The starting design is a nanobody modelled against a mostly helical surface of a FAS1 domain-containing protein from leotiomyceta.

Target sequence: MPSPGSSITLSDVIGTERLISIFSGFTRDIDTVSQRLESSSLNTTVLAPSDTAIRELPRKPWEDPRDYAALGTNAYGGEDGEDRAHKNLRRFVEAHVVPESPWGKETKVQTVAGNTVWWEEKEGKRWVMPGSIEVETVAKSVGNGEVWIMKGVNNYA

Starting nanobody: EVQLVESGGGLVQPGGSLRLSCAASGGLSNIYRLGWFRQAPGKEREFVAAIFIDFGSPAYADSVKGRFTISADNSKNTAYLQMNSLKPEDTAVYYCAKREYGKWRDWGQGTLVTVSS

Backbone model:
Amino acid sequence: MPSPGSSITLSDVIGTERLISIFSGFTRDIDTVSQRLESSSLNTTVLAPSDTAIRELPRKPWEDPRDYAALGTNAYGGEDGEDRAHKNLRRFVEAHVVPESPWGKETKVQTVAGNTVWWEEKEGKRWVMPGSIEVETVAKSVGNGEVWIMKGVNNYA
Amino acid sequence: EVQLVESGGGLVQPGGSLRLSCAASGGLSNIYRLGWFRQAPGKEREFVAAIFIDFGSPAYADSVKGRFTISADNSKNTAYLQMNSLKPEDTAVYYCAKREYGKWRDWGQGTLVTVSS
């Protein structure tokens, strides 16, 4: 088990996992998350959706139907649009960051976005609840936490 | 750090076309969002276009929409800005940058585009 204070951090390893290249890239744009992953004094479980899971989403992680309803097809154009997309992306990323590691089985926690999650074990696999999202693998375990590769996404709306 | 190098600028007549390149020394796979900006003399740097690399999803400033096209080629580690129907007001030094920590960072040195007859 990694311990607090190790010199190897989640920020050192998350970019090396090919199955989550999209999510890894998103974390670098979200300052609160990026700073957490770099901190040897904070413990984090990253519930990283796979590239496949993200590509299958009905909307891009930075898109919100309410923005389209209010602003039309140019909702994400220009500097205001960049800020709007960033805010939406922050919500998406933070919904996948658990500020606890190790994260005990069936222990309810709030993600950085504030939604409540826990995980259960069935037939040797981990399932993140309440959405019953299968954990494909615990890909990395380092001094300040773990990266779990997820076959789906948490609720981020 | 990723180093970004712009190229492809030059002198062109109004109505002409140019294609700018932004080569990423660390590769595009480490960049989720890349943008083009420009700065005319005496003006602040302004947004031109940006792309989410893995999705190919572009966004444009209103002043260039329909005339400019941003794209990326991961196999060549290069992003492009195709500029068509150029106008004198497009004259500027063009820069590329990547998005990180909510900011545009790792700016290139710039490439000059001059549109005049």

Numbering runs sequentially along each chain, without an antibody scheme. In CDR2, Phe52, Phe55 and Ser57 gather around the target's Trp62. CDR1 and CDR3 meet the target's Arg28, Asp29 and Glu82, while framework Phe47 rests on its Gly78, Glu79 and Glu82.

All structures and outcomes here come from computation, not from an assay. Each trial mutates the best design so far, called the template.

## Trial 1: Y101R

CDR3's Tyr101 lies against target Ser34 and shares a backbone hydrogen bond with target Arg28. What happens with arginine here?

Result: The variant ranks better and becomes the template. Arg101 keeps the backbone bond, hydrogen-bonds to Ser34 and forms a salt bridge with target Glu38. That charge pairing probably explains the gain.

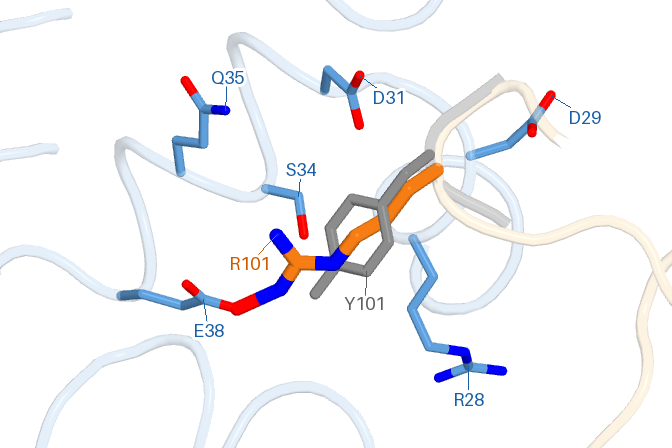
Y101R, with the old side chain gray, the new one orange and target residues, including Ser34 and Glu38, blue. Throughout, dashed lines are the polar contacts of just the one model drawn; the text goes by what most predictions agree on, which may be fewer bonds.

## Trial 2: G102S

Gly102 in CDR3 hydrogen-bonds to target Asp29 through its backbone. How does serine compare?

Result: It comes out behind, so the template stays. Serine adds hydrogen bonds to target His86 and the Asp29 backbone, so the contacts do not explain the loss.

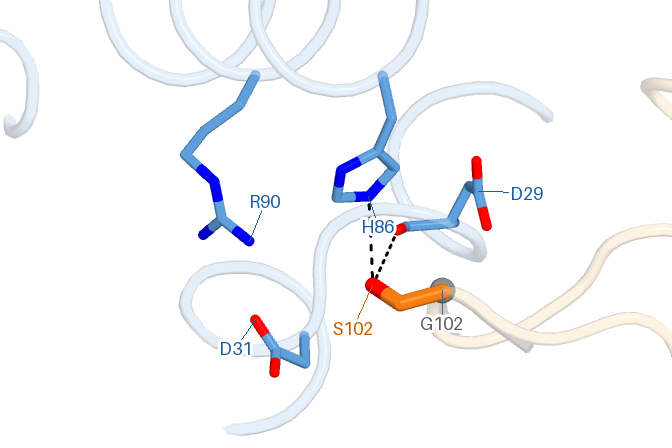
G102S beside target Asp29 and His86.

## Trial 3: R33F

CDR1's Arg33 forms a salt bridge with target Glu82. What does phenylalanine do in its place?

Result: The design ranks far worse and is dropped, with no reliable placement on the target. A neutral ring cannot pair with glutamate's charge, which suggests the bridge is an anchor.

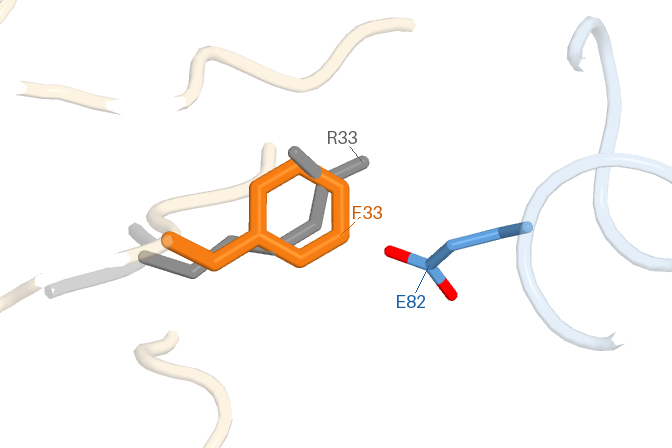
R33F near target Glu82.

## Trial 4: W104G

Trp104 in CDR3 only grazes target Glu82. What if it becomes glycine?

Result: The variant is far inferior by the score and is discarded, its binding mode uncertain. So faint a contact hardly accounts for this; tryptophan may instead support the loop's shape.

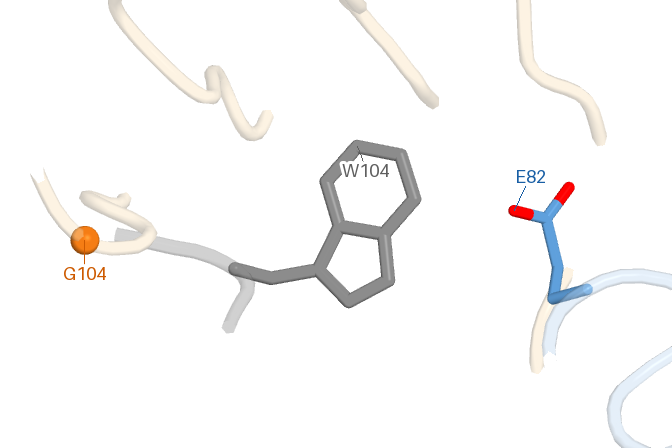
W104G overlaid on the template's pose, near target Glu82.

## Trial 5: Y32F, F55M, G102S

CDR1's Tyr32 touches target Gly25 and, like Gly102, hydrogen-bonds to Asp29. Phe55 sits among the target's Ile22, Phe26, Ile54, Lys60 and Trp62. How do phenylalanine at 32, methionine at 55 and serine at 102 fare together?

Result: They come out ahead, and all three are carried forward. Phe32 loses the hydrogen bond but adds target Phe26 and Leu89, while Met55 keeps its neighbours except Phe26. Ser102 repeats its earlier bonds and touches target Asp31, and framework Lys65 reaches target Asn74.

Better hydrophobic packing is plausible, but no single mutation can take the credit, and G102S alone ranked worse.

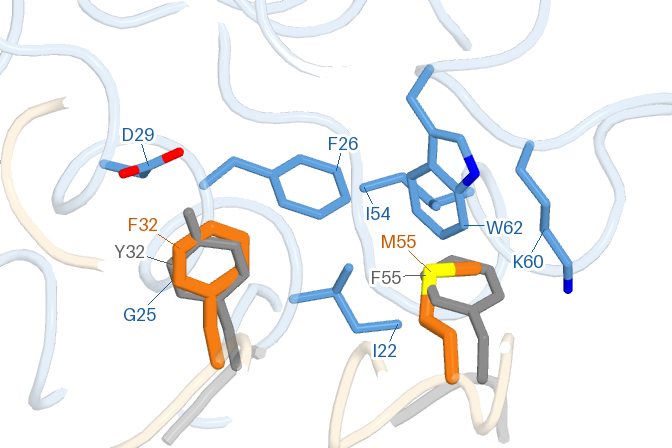
F55M and Y32F with target Ile22, Phe26, Asp29 and Trp62.

## Trial 6: A50H, F52D, S102V

In CDR2, Ala50 brushes target Glu82 and Phe52 leans on target Trp62. Ser102 bonds to target Asp29 and His86. What do histidine, aspartate and valine bring, respectively?

Result: The combination ranks far worse and is set aside without a dependable pose. A charge against Trp62, crowding at 50 or the lost serine hydroxyl could each contribute.

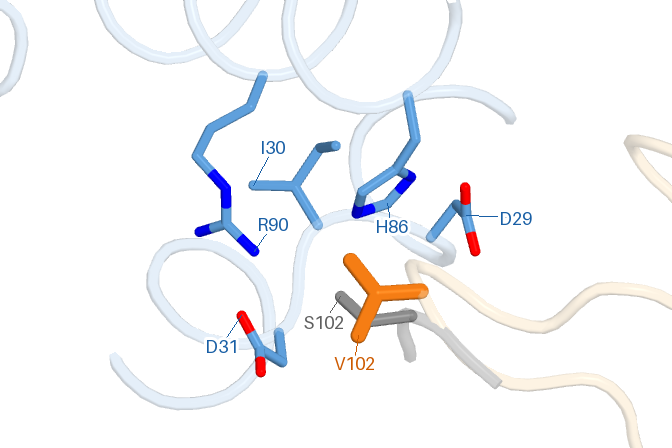
S102V overlaid on the template's pose, near target Asp29 and His86.

## Trial 7: F52L, R99Q, R101N

Phe52 contacts target Trp62, while CDR3's Arg99 and Arg101 pair with target Asp29 and Glu38. What follows from a leucine and two neutral amides?

Result: They are predicted to impair binding severely, and the template stands. No trustworthy complex emerges. Losing both salt bridges is a likely cause, though the missing ring may matter too.

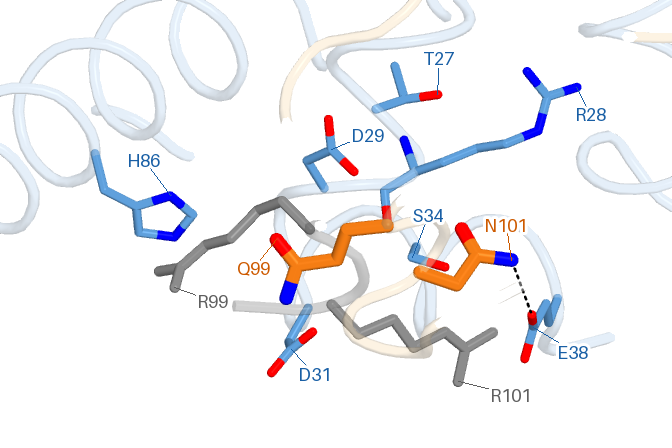
R101N and R99Q near target Asp29 and Glu38.

## Trial 8: F32M, F52L, S57T

Phe32 meets target Gly25, Phe26, Asp29 and Leu89, and Phe52 and Ser57 flank target Trp62. How do methionine, leucine and threonine compare?

Result: They fall far behind and are not kept, leaving the pose unresolved. Flat aromatic rings may fit where flexible side chains do not, but threonine's effect cannot be separated out.

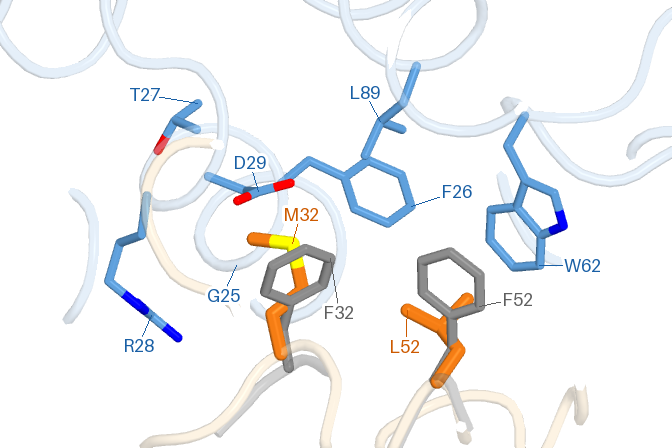
F32M and F52L overlaid on the template's pose, near target Phe26, Trp62 and Leu89.

## Trial 9: R101K, S102Y, K103R

Arg101 pairs with target Glu38, Ser102 bonds to target Asp29 and His86, and Lys103 skims Asp29. What if this stretch reads lysine, tyrosine, arginine?

Result: It ranks far worse and is rejected, with no clear docking position. Both positive charges survive, so tyrosine's bulk or lysine's shorter reach may be responsible.

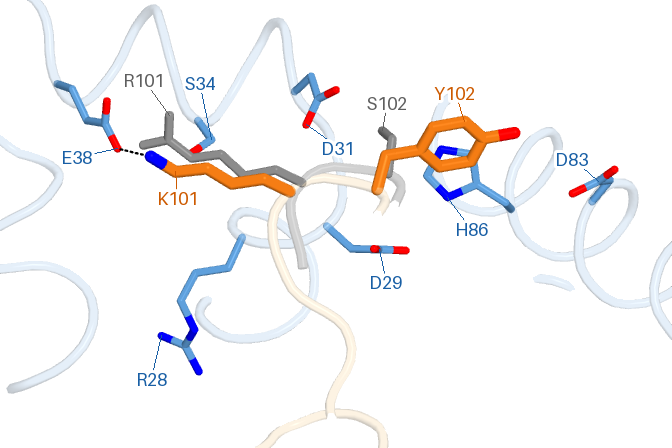
S102Y and R101K near target Asp29, Glu38 and His86.

## Trial 10: S57D

Ser57 rests against target Trp62. What does aspartate change?

Result: The ranking is about level, and serine stays. Asp57 adds a hydrogen bond to Trp62 but sits near the target's negative Glu63, so attraction and repulsion may cancel.

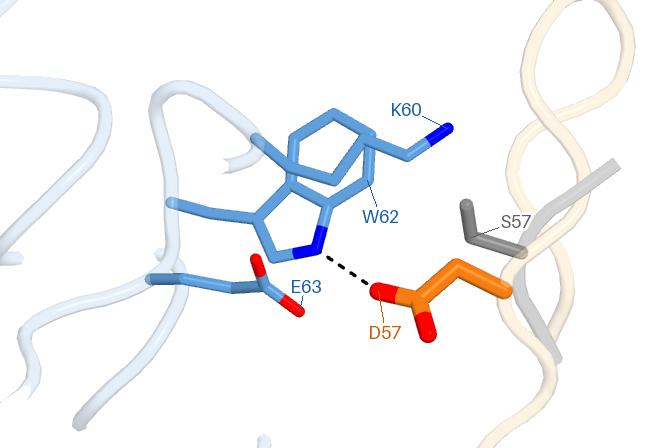
S57D with target Lys60, Trp62 and Glu63.

## Trial 11: F52Y

Phe52 lies against target Trp62. What comes of giving its ring a hydroxyl?

Result: Tyrosine is superior by the score and joins the template. It keeps the aromatic contact with Trp62, and no new interaction explains the gain.

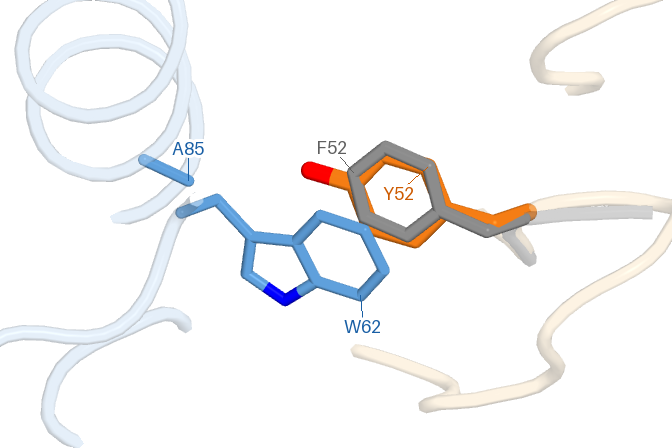
F52Y with target Trp62 and Ala85.

## Trial 12: N30W

CDR1's Asn30 makes only glancing contact with target Arg28. How does the much larger tryptophan fare?

Result: It ranks about the same and is not adopted. Its backbone bonds to Arg28, while binder Lys65 loses contact with target Asn74. The large ring apparently finds nothing to grip.

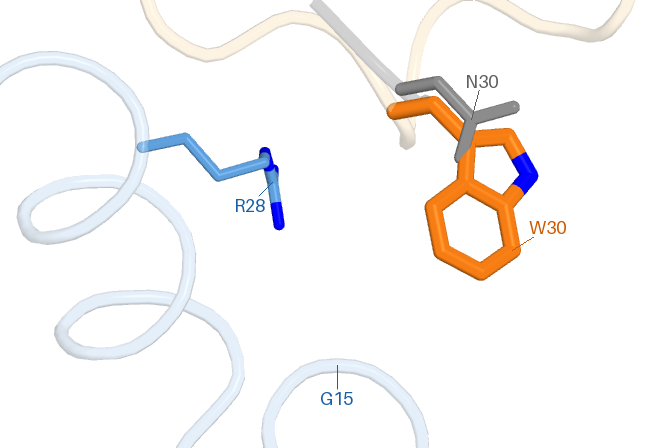
N30W with target Gly15 and Arg28.

## Trial 13: F32Y, M55W, S57H

Phe32 lies by target Phe26 and Asp29, Met55 fills the patch around target Ile22 and Trp62, and Ser57 also touches Trp62. What do tyrosine, tryptophan and histidine do here?

Result: The trio comes out far behind and is dropped, without a credible pose. Tyr32 was tolerated earlier, so crowding around Trp62 seems the likelier cause.

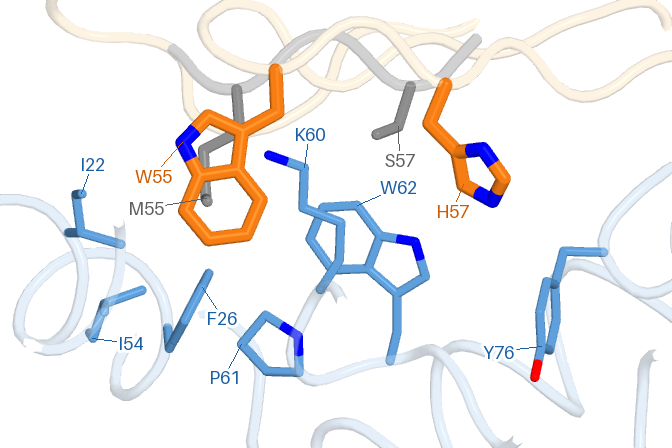
M55W and S57H near target Ile22, Phe26 and Trp62.

## Trial 14: R101S

Arg101's side chain engages target Asp31, Ser34 and Glu38. What happens with serine?

Result: The mutation is predicted to impair binding, so arginine remains. Only the backbone bond to target Arg28 survives, suggesting that arginine's reach and charge matter.

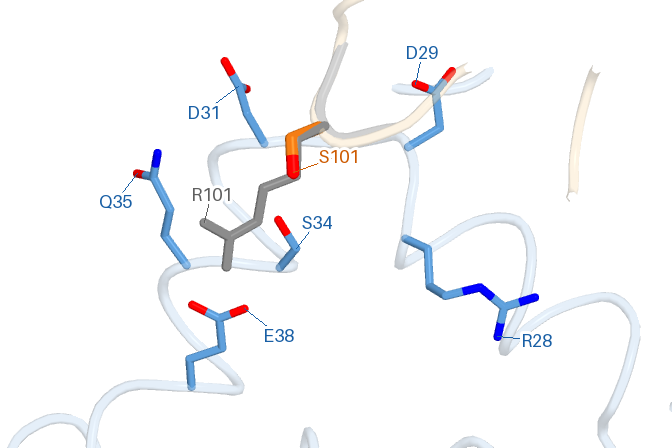
R101S near target Arg28, Ser34 and Glu38.

## Trial 15: N30P

Asn30 still just brushes target Arg28. What does proline, with its constrained backbone, do here?

Result: It ranks better and enters the template. Pro30 touches target Ser21, binder Gly27 and Ser29 engage target Arg28, and binder Ile31 meets target Ile22. Phe32 meanwhile leaves target Gly25, Phe26 and Asp29. Proline probably settles CDR1 into a different, better-fitting shape.

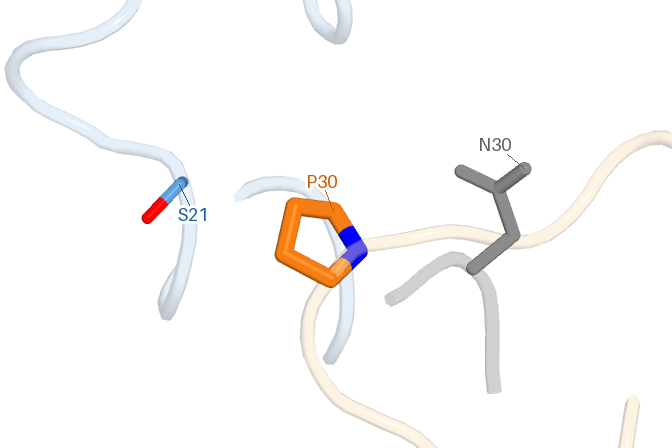
N30P near target Ser21, with the old binder overlaid on the new pose.

## Trial 16: R101Y

Arg101 now contacts target Arg28, Asp31, Ser34, Gln35 and Glu38. How does the original tyrosine fare in this setting?

Result: It is far inferior by the score, and arginine is retained. The Glu38 bridge disappears, and the backbone bond shifts from Arg28 to target Asp29. New contacts, including a bridge from binder Arg99 to target Asp83, do not compensate. Arginine may help hold CDR3 in place, although serine kept the Arg28 bond too.

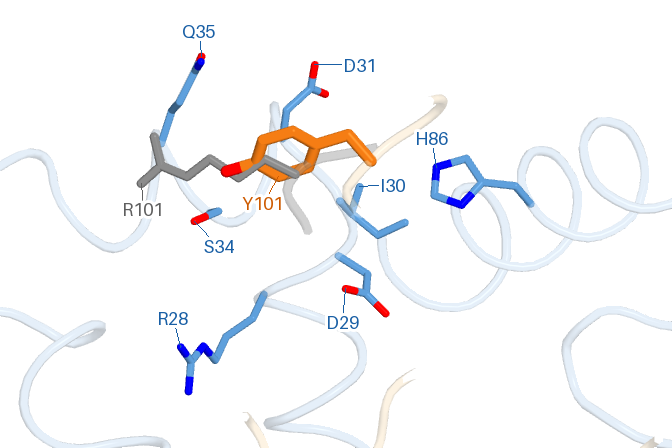
R101Y with target Arg28, Asp29, Ile30 and Asp31.

## Trial 17: Y52N, S57T, S102D

Tyr52 and Ser57 hold target Trp62, while Ser102 hydrogen-bonds to target Asp29, Asp31, His86 and Arg90. What is the effect of asparagine, threonine and aspartate?

Result: The variant ranks far worse and is discarded, its placement uncertain. Plausible causes include the lost ring and a negative charge beside two target aspartates.

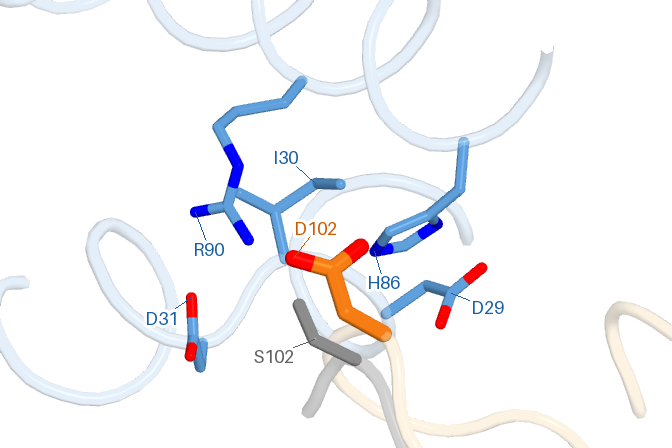
S102D overlaid on the template's pose, near target Asp29, Asp31, His86 and Arg90.

## Trial 18: S29G, Y52P, S57G

CDR1's Ser29 touches target Arg28, and Tyr52 and Ser57 contact target Trp62. What if both serines become glycine and the tyrosine becomes proline?

Result: The design lands far behind, leaving the template unchanged. It has no reliable pose, perhaps because the mutations strip contacts from Trp62 and alter both loops' shapes.

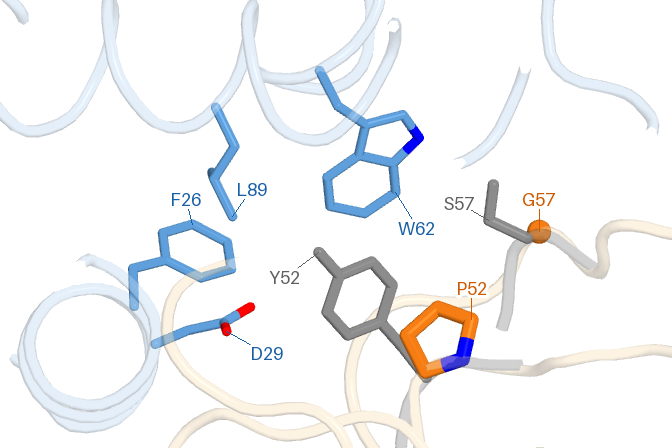
S57G and Y52P overlaid on the template's pose, near target Phe26 and Trp62.

## What this target wants

The best design comes from trial 15 and ranks far better than the start, with a confidently predicted interface. It carries N30P, Y32F, F52Y, F55M, Y101R and G102S.

Final sequence: EVQLVESGGGLVQPGGSLRLSCAASGGLSPIFRLGWFRQAPGKEREFVAAIYIDMGSPAYADSVKGRFTISADNSKNTAYLQMNSLKPEDTAVYYCAKRERSKWRDWGQGTLVTVSS

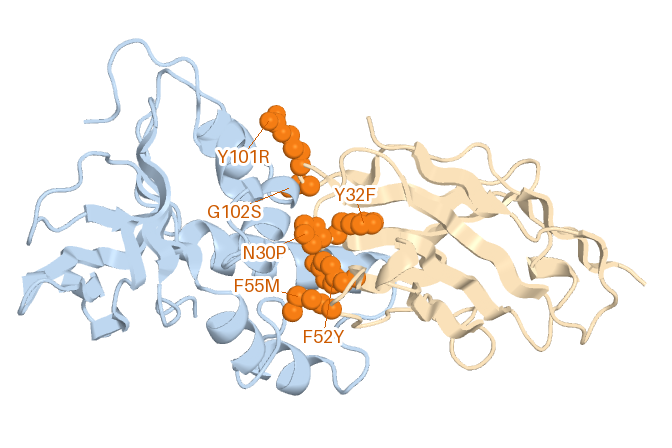
The final complex, with the target pale blue, the binder pale orange and side chains that differ from the start as orange spheres.

The predictions favor arginines facing the target's acids: Arg33 at Glu82, Arg99 at Asp29 and Glu82, and Arg101 at Glu38. Single mutations support positions 33 and 101, whereas 99 changes only in combination. CDR3 also pairs its backbone with target Arg28 and Asp29. Small, polar Ser102 fits there, though its own benefit is unproven.

Around target Trp62, the favored arrangement is an aromatic at 52, preferably tyrosine, with hydrophobic methionine or phenylalanine at 55 and a small residue at 57. Proline is preferred at binder position 30, and framework Phe47 provides further packing.

The predictions argue against neutral replacements for Arg33 or Arg101, and against cutting Trp104 down to glycine despite its scant contact. Combinations that remove the ring at 52, enlarge both 55 and 57, or put valine, tyrosine or aspartate at 102 are also disfavored, though the blame within each remains unassigned.